Designing a nanobody against a bacterial SRPBCC protein

The target is a bacterial SRPBCC domain-containing protein, or possibly one domain of it. The site is a largely helical surface rich in aromatic side chains, bordered by loops and strands.

Target sequence: MATLHHQVWIDAPVEKVYAALSSAEGLGQWWAPHTTSETDEGLVLSHSPGPAHGDVQMKVLERTPHRRIEWEIISTHPASSPASAWTGTRIVFELATLPSPGHWLGMDNAGQPMTVLNFRHAGWNEDSEFLGFCNYAWGVTLDMLRQWCESKD

Starting nanobody sequence: QVQLQESGGGLVQPGGSLRLSCAASGLNPRDNDMGWFRQAPGKEREFVAMIYLLIGTTDYADSVKGRFTISRDNGKNTVYLQMDSLKPEDTAVYYCAAMVINPSGYTYNDKFASWGQGTQVTVSS

Computed backbone of the complex, before any changes:
Amino acid sequence: MATLHHQVWIDAPVEKVYAALSSAEGLGQWWAPHTTSETDEGLVLSHSPGPAHGDVQMKVLERTPHRRIEWEIISTHPASSPASAWTGTRIVFELATLPSPGHWLGMDNAGQPMTVLNFRHAGWNEDSEFLGFCNYAWGVTLDMLRQWCESKD
Amino acid sequence: QVQLQESGGGLVQPGGSLRLSCAASGLNPRDNDMGWFRQAPGKEREFVAMIYLLIGTTDYADSVKGRFTISRDNGKNTVYLQMDSLKPEDTAVYYCAAMVINPSGYTYNDKFASWGQGTQVTVSS
């Protein structure tokens, strides 16, 4: 069993980072369009990983404001899809606020706290052909989250 | 700035073959997957084929499996669509797309994709 780890330093308030993670609208700003459904098993977020892949369905296990989000992947997918490796895995976002390191890091948020995101995607089969790809792709995707959160819009 | 240039379209008889090419510039091939979509008159644009450039995995719409093959040119930002056993139903404008890679697959909405101008494929006797 393997866990993917990413740490992202985001020059934005924790409230903005949390808002980007905690709703389908927020996720659509940096990752992919999502929809929300309320089911007997709880709140489920869904997005399409591609036209032949079926929807990724993520059961929301935790949404602690400004601190932590956890999802469990409950969908299954064709073996050719990278999403096939996700079934039963967990995605965790943990947020911390740090005093502004502003000008010495070259960040344009002087005097404002910054956010450190500790990301995990846990429960992987260590031998999955998609483990390395997903690790790289999460790095790209989480940088898009950083860019969105740091934008003035 | 990402630019995508399709070529290789044309008129072909049923049962014939065509090979489409798409040259990409202004993108990082490690951060983008590439694929082909098509749009027939009066219809929505539909997925045809995808190649994940980093790992080389391919995916196809059911309507083209076994007839179409997507491939890439090693060392160039170019992908190909080999279309065999063409049918009149394959008549469409074919678009090349570059989509930012996604850890669960790919996204093909306008926010996360770049599109070429399209190349016409006409299958007619």
């Amino acid at each position: 069993m393997a866990t993917l780890h990413h740490q992202v330093w985001i020059d934005a308030p924790v409230e903005k980072v949390y808002a980007a993670l905690s709703s389908a609208e927020g996720l659509g700003q940096w990752w992919a369009p999502h929809t929300t459904s309320e089911t007997d098993e709880g709140l489920v977020l869904s997005h399409s990983p591609g036209p032949a892949h079926g929807d990724v369905q993520m059961k929301v296990l935790e949404r602690t404001p400004h601190r932590r989000i956890e999802w469990e992947i409950i969908s299954t997918h064709p073996a050719s899809s990278p999403a096939s490796a996700w079934t039963g895995t967990r995605i965790v976002f943990e947020l911390a606020t740090l005093p502004s390191p502003g000008h010495w890091l070259g960040m344009d948020n002087a005097g404002q706290p910054m956010t450190v995101l500790n990301f995990r995607h846990a429960g992987w089969n260590e031998d999955s052909e998609f483990l390395g790809f997903c690790n790289y792709a999460w790095g790209v995707t989480l940088d898009m989250l950083r860019q969105w959160c740091e934008s003035k819009d | 700035q990402v630019q995508l240039q399709e070529s290789g379209g044309g008129l072909v008889q049923p049962g014939g073959s065509l090979r489409l090419s798409c040259a990409a510039s202004g993108l990082n091939p490690r951060d983008n997957d590439m694929g082909w979509f098509r749009q027939a008159p009066g219809k929505e644009r539909e997925f045809v084929a995808m190649i994940y450039l980093l790992i080389g995995t391919t995916d196809y719409a059911d309507s083209v499996k076994g007839r179409f093959t997507i491939s890439r040119d090693n060392g160039k930002n170019t992908v190909y669509l080999q279309m065999d056993s063409l049918k009149p139903e394959d008549t469409a404008v074919y678009y090349c797309a570059a989509m930012v890679i996604n850890p669960s697959g790919y996204t093909y909405n306008d926010k996360f994709a770049s599109w070429g101008q399209g190349t016409q494929v006409t299958v007619s006797s």

Numbering runs sequentially along each chain and follows no antibody scheme. Every structure and outcome here is a computer prediction, not a laboratory measurement. The nanobody, our binder, initially engages the site mainly through its third binding loop, CDR3. Substitutions are always in the binder, and each candidate is built on the running best and compared with it.

1. V100A and K111G both lie in CDR3. V100 grazes target V140 and M144, while K111 hydrogen-bonds to target Q29. In terms of predicted binding, the pair is a step backward from the running best. A100 touches target M144, but G111 has no lasting partner. The lost bonds to Q29 are a plausible cause, though the two substitutions cannot be separated.

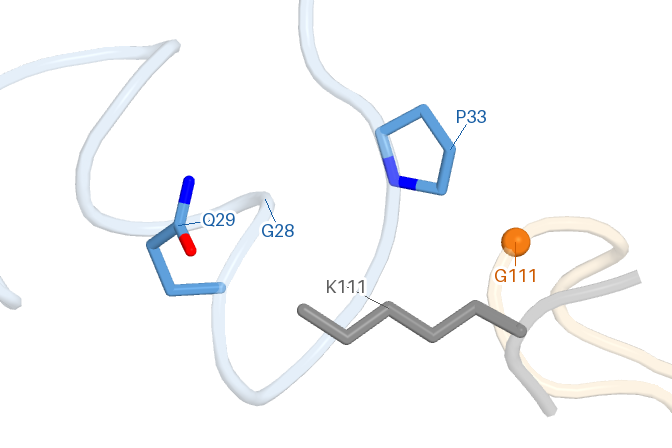
K111G near target G28, Q29 and P33, with the old side chain gray, the new one orange and target residues blue. The close-ups each come from a single predicted structure, whose polar contacts are dashed; only those that persist from model to model count as bonds in the text.

2. I55P and D59E alter CDR2, where I55 rests on target F133 and D59 hydrogen-bonds to target H53. This candidate's modelled binding is weaker than that of the running best. P55 leaves F133, and E59 reaches target P51 and A52 instead of H53. Binder D31 also loses its bond to target Y136. The new contacts apparently do not repay these losses.

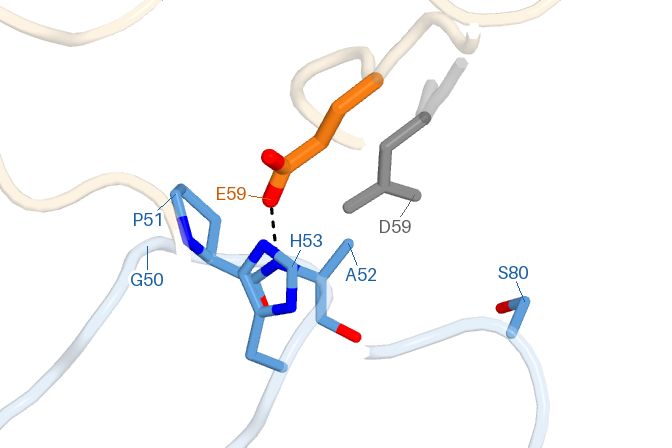
D59E beside target P51, A52 and H53.

3. S104G removes a CDR3 side chain that hydrogen-bonds to target H47 and touches target W86. The substitution is predicted to leave binding about as it is, and is not kept. G104 makes a backbone hydrogen bond with target A83, while binder N102 loses its bond to target W31. The serine seems dispensable, perhaps because the backbone compensates.

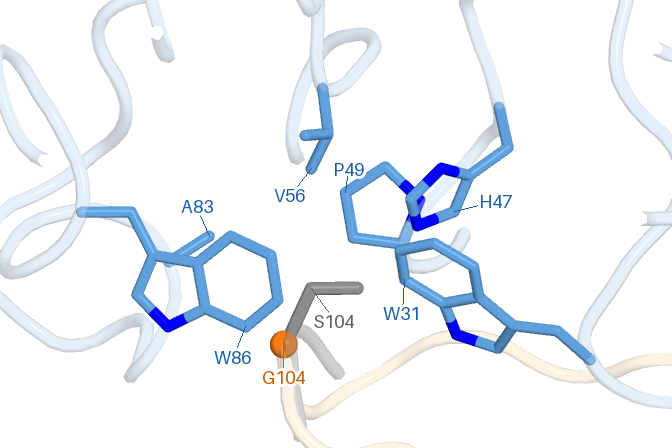
S104G among target H47, A83 and W86.

4. I101W, P103H and Y108F all change CDR3. I101 lies against target Y136, A137 and V140; P103 against target W86, A137, W138 and T141; and Y108 against target G50 and P51. Versus the running best, the candidate is expected to bind far worse. It cannot be placed reliably on the target. Larger rings at 101 and 103 may overcrowd the site.

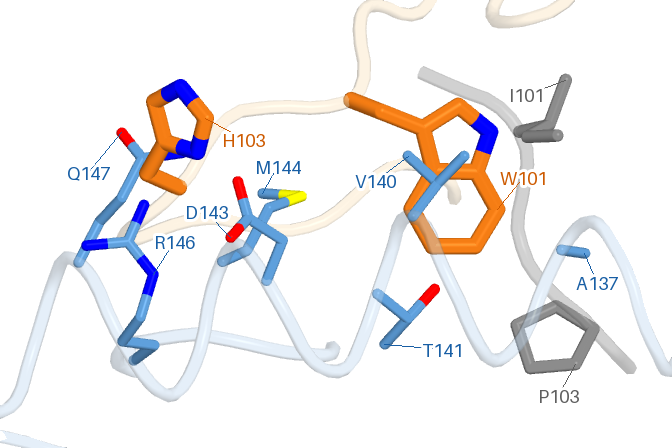
P103H and I101W overlaid on the earlier design's pose, near target A137, V140, T141 and M144.

5. L54F changes a CDR2 contact with target Y136, while P103F and S104T change the CDR3 pair beside target W86. This candidate is dropped, with far worse predicted binding. Its position on the target is uncertain. A bulky residue at 103 is again a suspect, but all the substitutions add size.

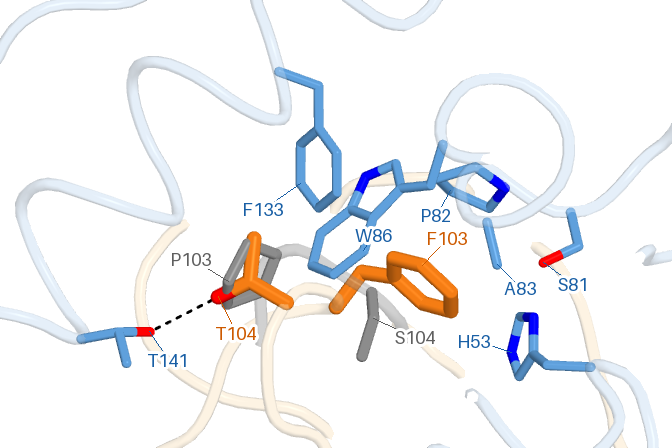
P103F and S104T with target A83, W86, F133 and T141.

6. Next come R30L, S104A and G105N. R30, in CDR1, brushes target Y136, S104 bonds to target H47, and G105 skims target P49. The modelled effect is a much looser hold on the target, and no dependable binding geometry emerges. Since position 104 tolerates glycine, losing its hydroxyl is unlikely to be the whole cause. Position 105 may need glycine's small size or flexibility.

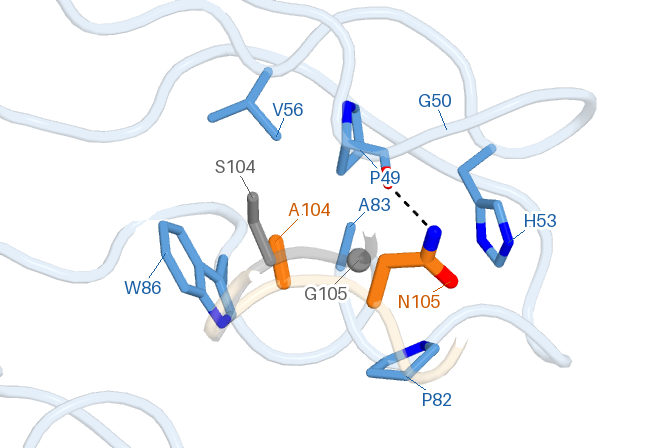
S104A and G105N near target P49, H53, A83 and W86.

7. I55L, Y106E and K111R touch separate parts of the site. I55 meets target F133, Y106 lies along target P49 to P51, and K111 bonds to target Q29. In terms of predicted binding, the combination is an improvement and becomes the running best. L55 reaches target P82 as well as F133. E106 keeps a backbone bond to target P49, adds one to G50 and hydrogen-bonds to H53. R111 bonds to target Q29 and the G28 backbone. Better nonpolar fit and new polar pairing may both help, but no substitution can claim the gain alone.

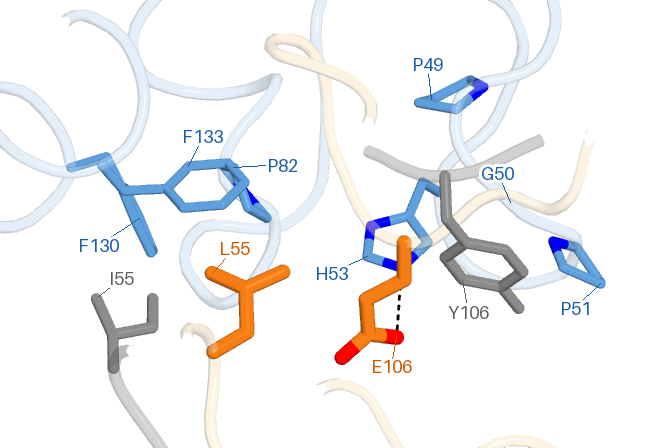
Y106E and I55L with target P49, G50, H53, P82 and F133.

8. V100E, G105Y and R111Y fall in CDR3. V100 contacts target M144, G105 lightly meets target P49, P82 and F133, and R111 bonds to target G28 and Q29. Here the computed binding is far weaker than that of the running best, with no trustworthy placement. A charge beside methionine, a ring replacing glycine and the loss of arginine could each contribute.

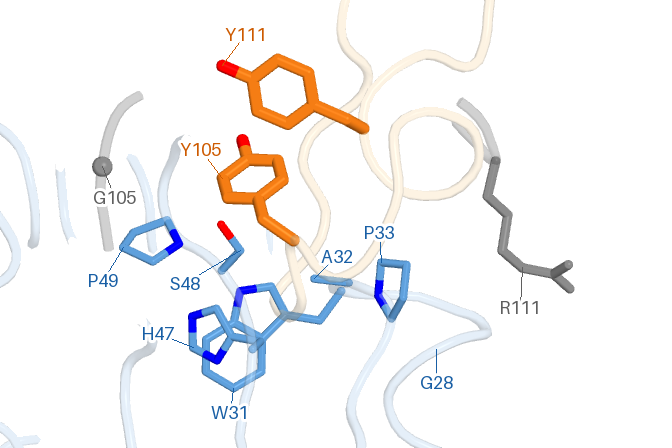
G105Y and R111Y overlaid on the earlier design's pose, near target G28, P33 and P49.

9. N102D turns the CDR3 amide that hydrogen-bonds to target W31 into a carboxylate. This substitution is predicted to weaken binding greatly. D102 keeps the bond, yet binder L54 loses target Y136, and L55 loses target P82 and F133. The shape hardly changes, so the likely problem is the cost of burying a negative charge in aromatic surroundings.

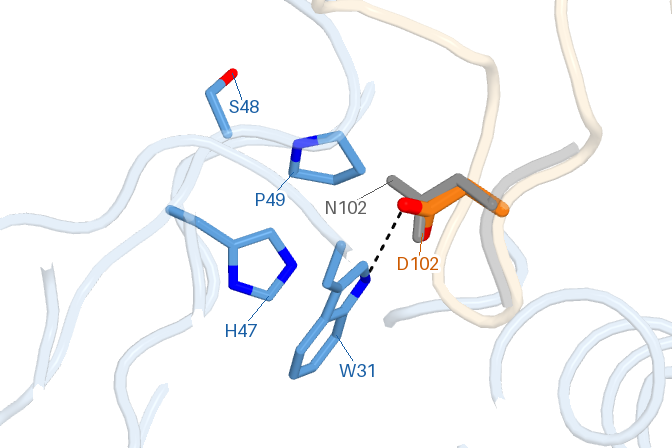
N102D beside target W31, H47 and P49.

10. V100L enlarges the residue against target M144, and P103Y replaces the proline nestled among target W31, W86, A137, W138 and T141. Versus the running best, this candidate is expected to bind far worse. No convincing complex is found. As with histidine and phenylalanine, an aromatic ring at 103 may not fit, although V100L could share the blame.

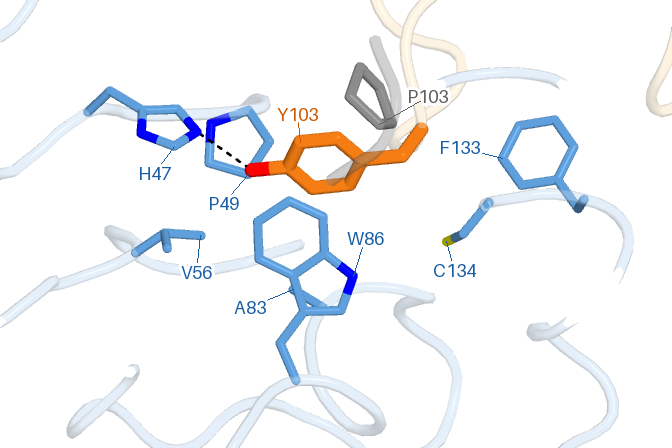
P103Y near target H47, A83, W86 and F133.

11. F112I changes a CDR3 residue that touches target Q29, W30, W31 and M144. This candidate is dropped, as its predicted binding is worse. I112 retains W30 and M144 but loses the others. Binder R111 gains a salt bridge to target E25, while R30 and L54 lose target Y136. Isoleucine branches close to the backbone, which may keep it from reaching W31.

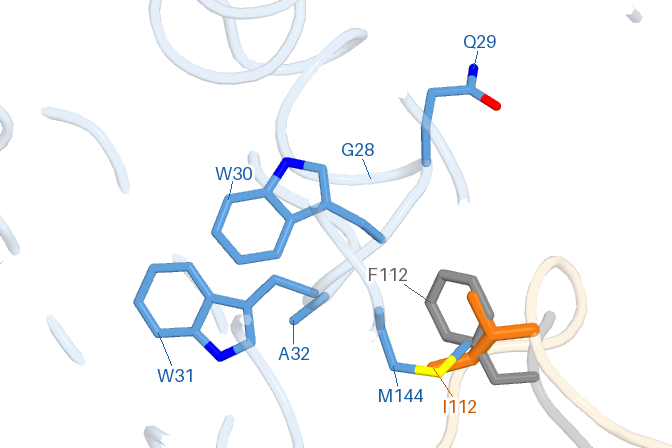
F112I with target Q29, W30, W31 and M144.

12. P103L and G105F enlarge the proline beside target W86 and W138 and the glycine near target P49. The computed effect is a far looser hold. L103 keeps most of proline's partners, and F105 meets target P49, H53, P82 and F133. However, the binder shifts: R30 and L54 leave target Y136, and D31 leaves target V140. The added bulk probably makes local contacts at the expense of the overall fit.

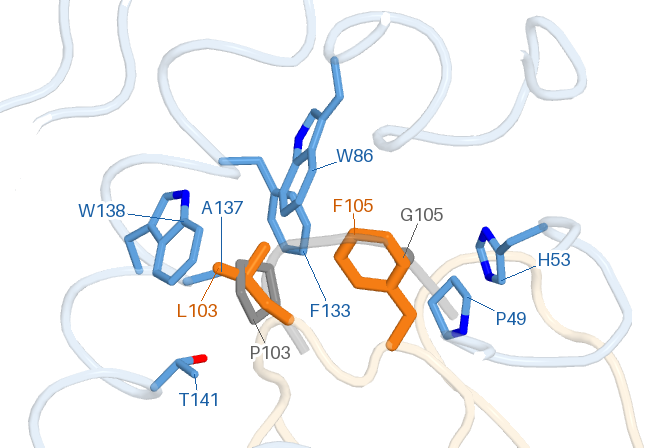
P103L and G105F among target P49, H53, W86, F133 and W138.

13. R111Y, now alone, replaces the arginine bonded to target Q29 and the G28 backbone. In terms of predicted binding, it is a large step backward from the running best. Y111 lies against target P33 and makes neither bond, and binder contacts with target Y136 and P82 are lost too. This edge of the site seems to suit a long, flexible hydrogen-bond donor such as lysine or arginine.

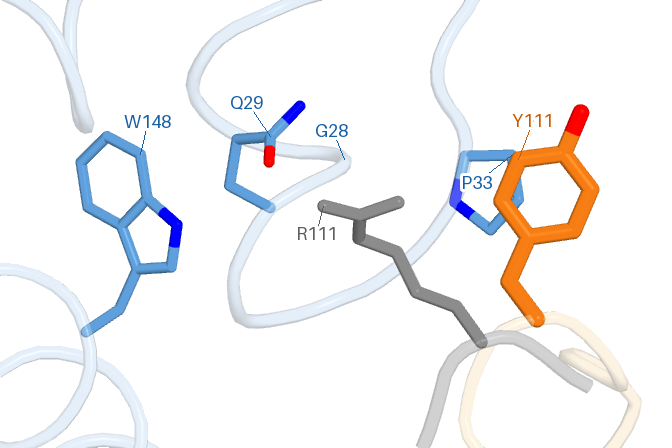
R111Y near target G28, Q29 and P33.

14. V100P and N102S alter the CDR3 residues that contact target M144 and W31, respectively. The candidate's modelled binding is stronger, making it the running best. P100 still touches M144 and S102 still bonds to W31, so the contacts do not explain the gain. Proline may steady the loop, and serine may supply the bond with less bulk and no charge.

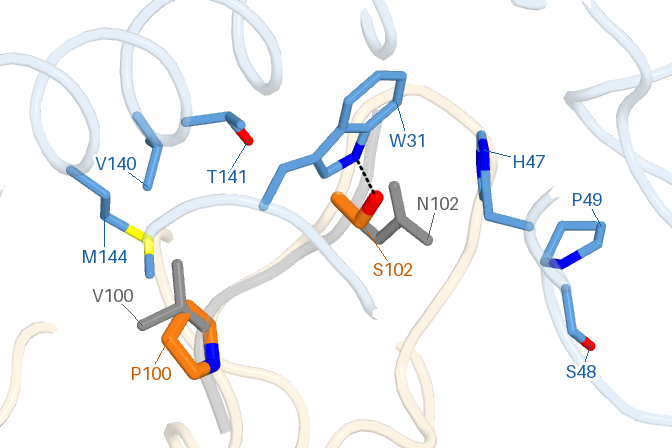
N102S and V100P with target W31, H47 and M144.

15. D31G, L54V and I101V shorten a side chain in each binding loop. All three originals touch target Y136, with D31 also hydrogen-bonding to it. Together the substitutions are predicted to weaken binding greatly. G31 bonds to Y136 through its backbone, but both valines lose that residue while keeping other neighbors. Uncovering this tyrosine is a likely reason.

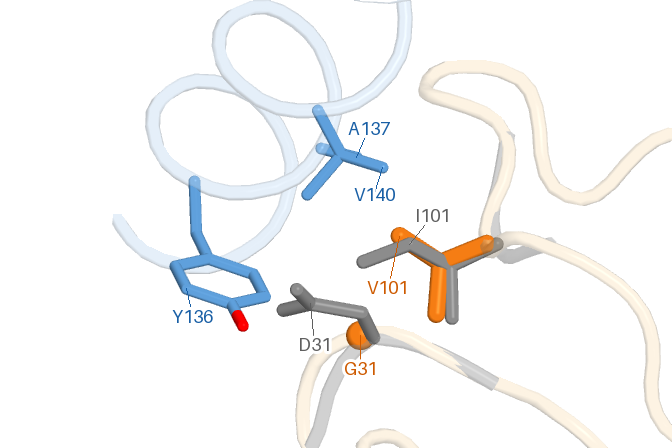
I101V and D31G beside target Y136, A137 and V140.

16. F112L revisits the phenylalanine against target Q29, W30, W31 and M144. Versus the running best, it is expected to bind better, and it is carried forward. L112 keeps both tryptophans. Binder I101 gains a backbone bond to target T141, T107 meets target A32, and N109 bonds to the target G28 backbone, which R111 releases. Leucine branches farther out than isoleucine and may preserve the W31 contact while letting the loop settle, though the two are tested in different backgrounds.

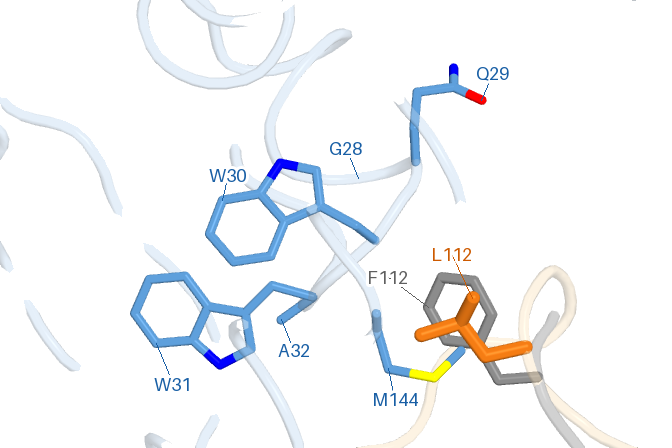
F112L with target Q29, W30, W31 and M144.

17. N28T changes a CDR1 residue with no persistent target contact, and P103L again replaces the proline among the target's tryptophans. This candidate is dropped, with far worse predicted binding. T28 remains unengaged and L103 keeps proline's partners, but binder L54, L55 and I101 lose target Y136, F133 and T141, respectively. P103L is the likelier cause, perhaps because proline's compact, rigid ring positions the surrounding loop.

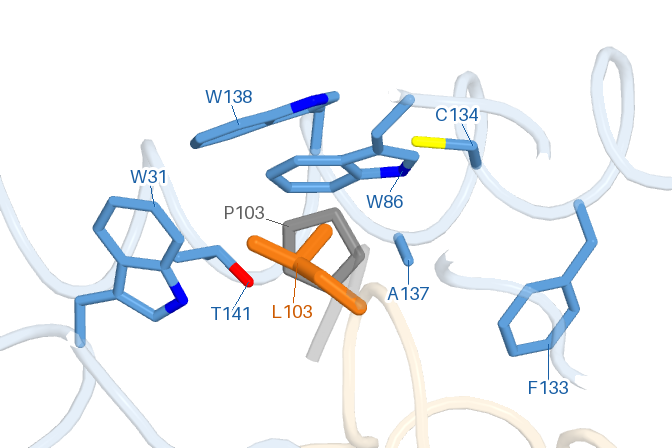
P103L among target W31, W86, A137, W138 and T141.

18. L55E puts a charge where CDR2 rests against target P82 and F133. The modelled effect is a looser hold, so the running best stands. E55 finds no stable partner, binder L54 loses target Y136, and E106 no longer lies against target H53. This nonpolar patch probably offers a carboxylate nothing to replace the water it would shed.

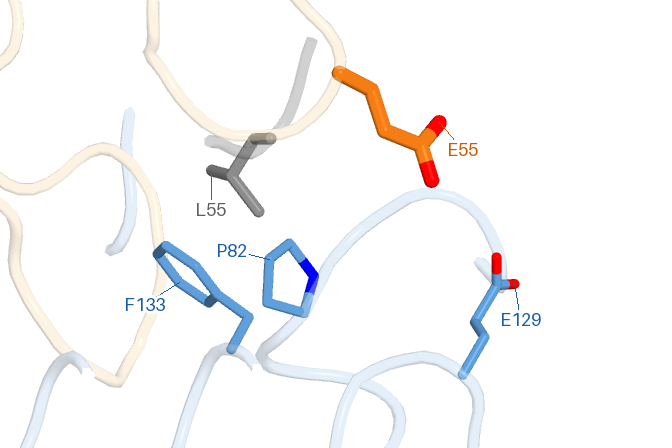
L55E near target P82, E129 and F133.

The overall best is candidate 16, carrying I55L, V100P, N102S, Y106E, K111R and F112L. Its interface is modelled with confidence, and its predicted binding is far better than that of the starting design.

Final sequence: QVQLQESGGGLVQPGGSLRLSCAASGLNPRDNDMGWFRQAPGKEREFVAMIYLLLGTTDYADSVKGRFTISRDNGKNTVYLQMDSLKPEDTAVYYCAAMPISPSGETYNDRLASWGQGTQVTVSS

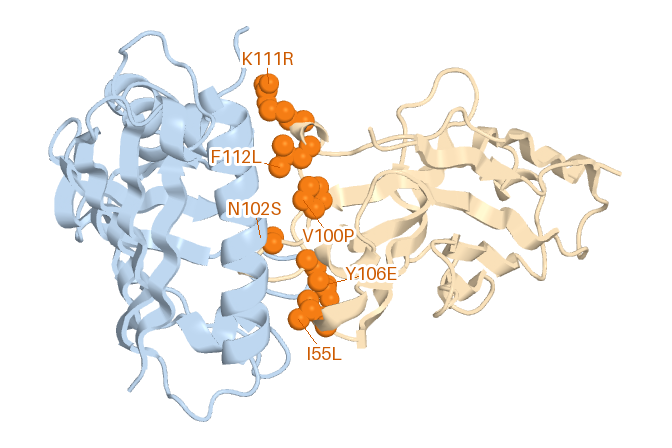
The final complex, with the target pale blue, the binder pale orange and side chains that differ from the start as orange spheres.

The predictions favor a compact CDR3 center, with P103 among target W31, W86 and W138, glycine at 105 and a neutral hydrogen-bonding residue at 102. They favor binder D31, L54 and I101 covering target Y136, and leucines at 55 and 112 against target F133 and the W30/W31 pair. At the rim, they favor a long donor at 111 for target Q29. P100 and E106 belong to favored combinations but are never tested alone, while 104 accepts serine or glycine. The changes to avoid are negative charge at 55 or 102, isoleucine at 112, tyrosine at 111 and, on evidence from combined substitutions, added bulk at 103 or 105 and shorter side chains around target Y136.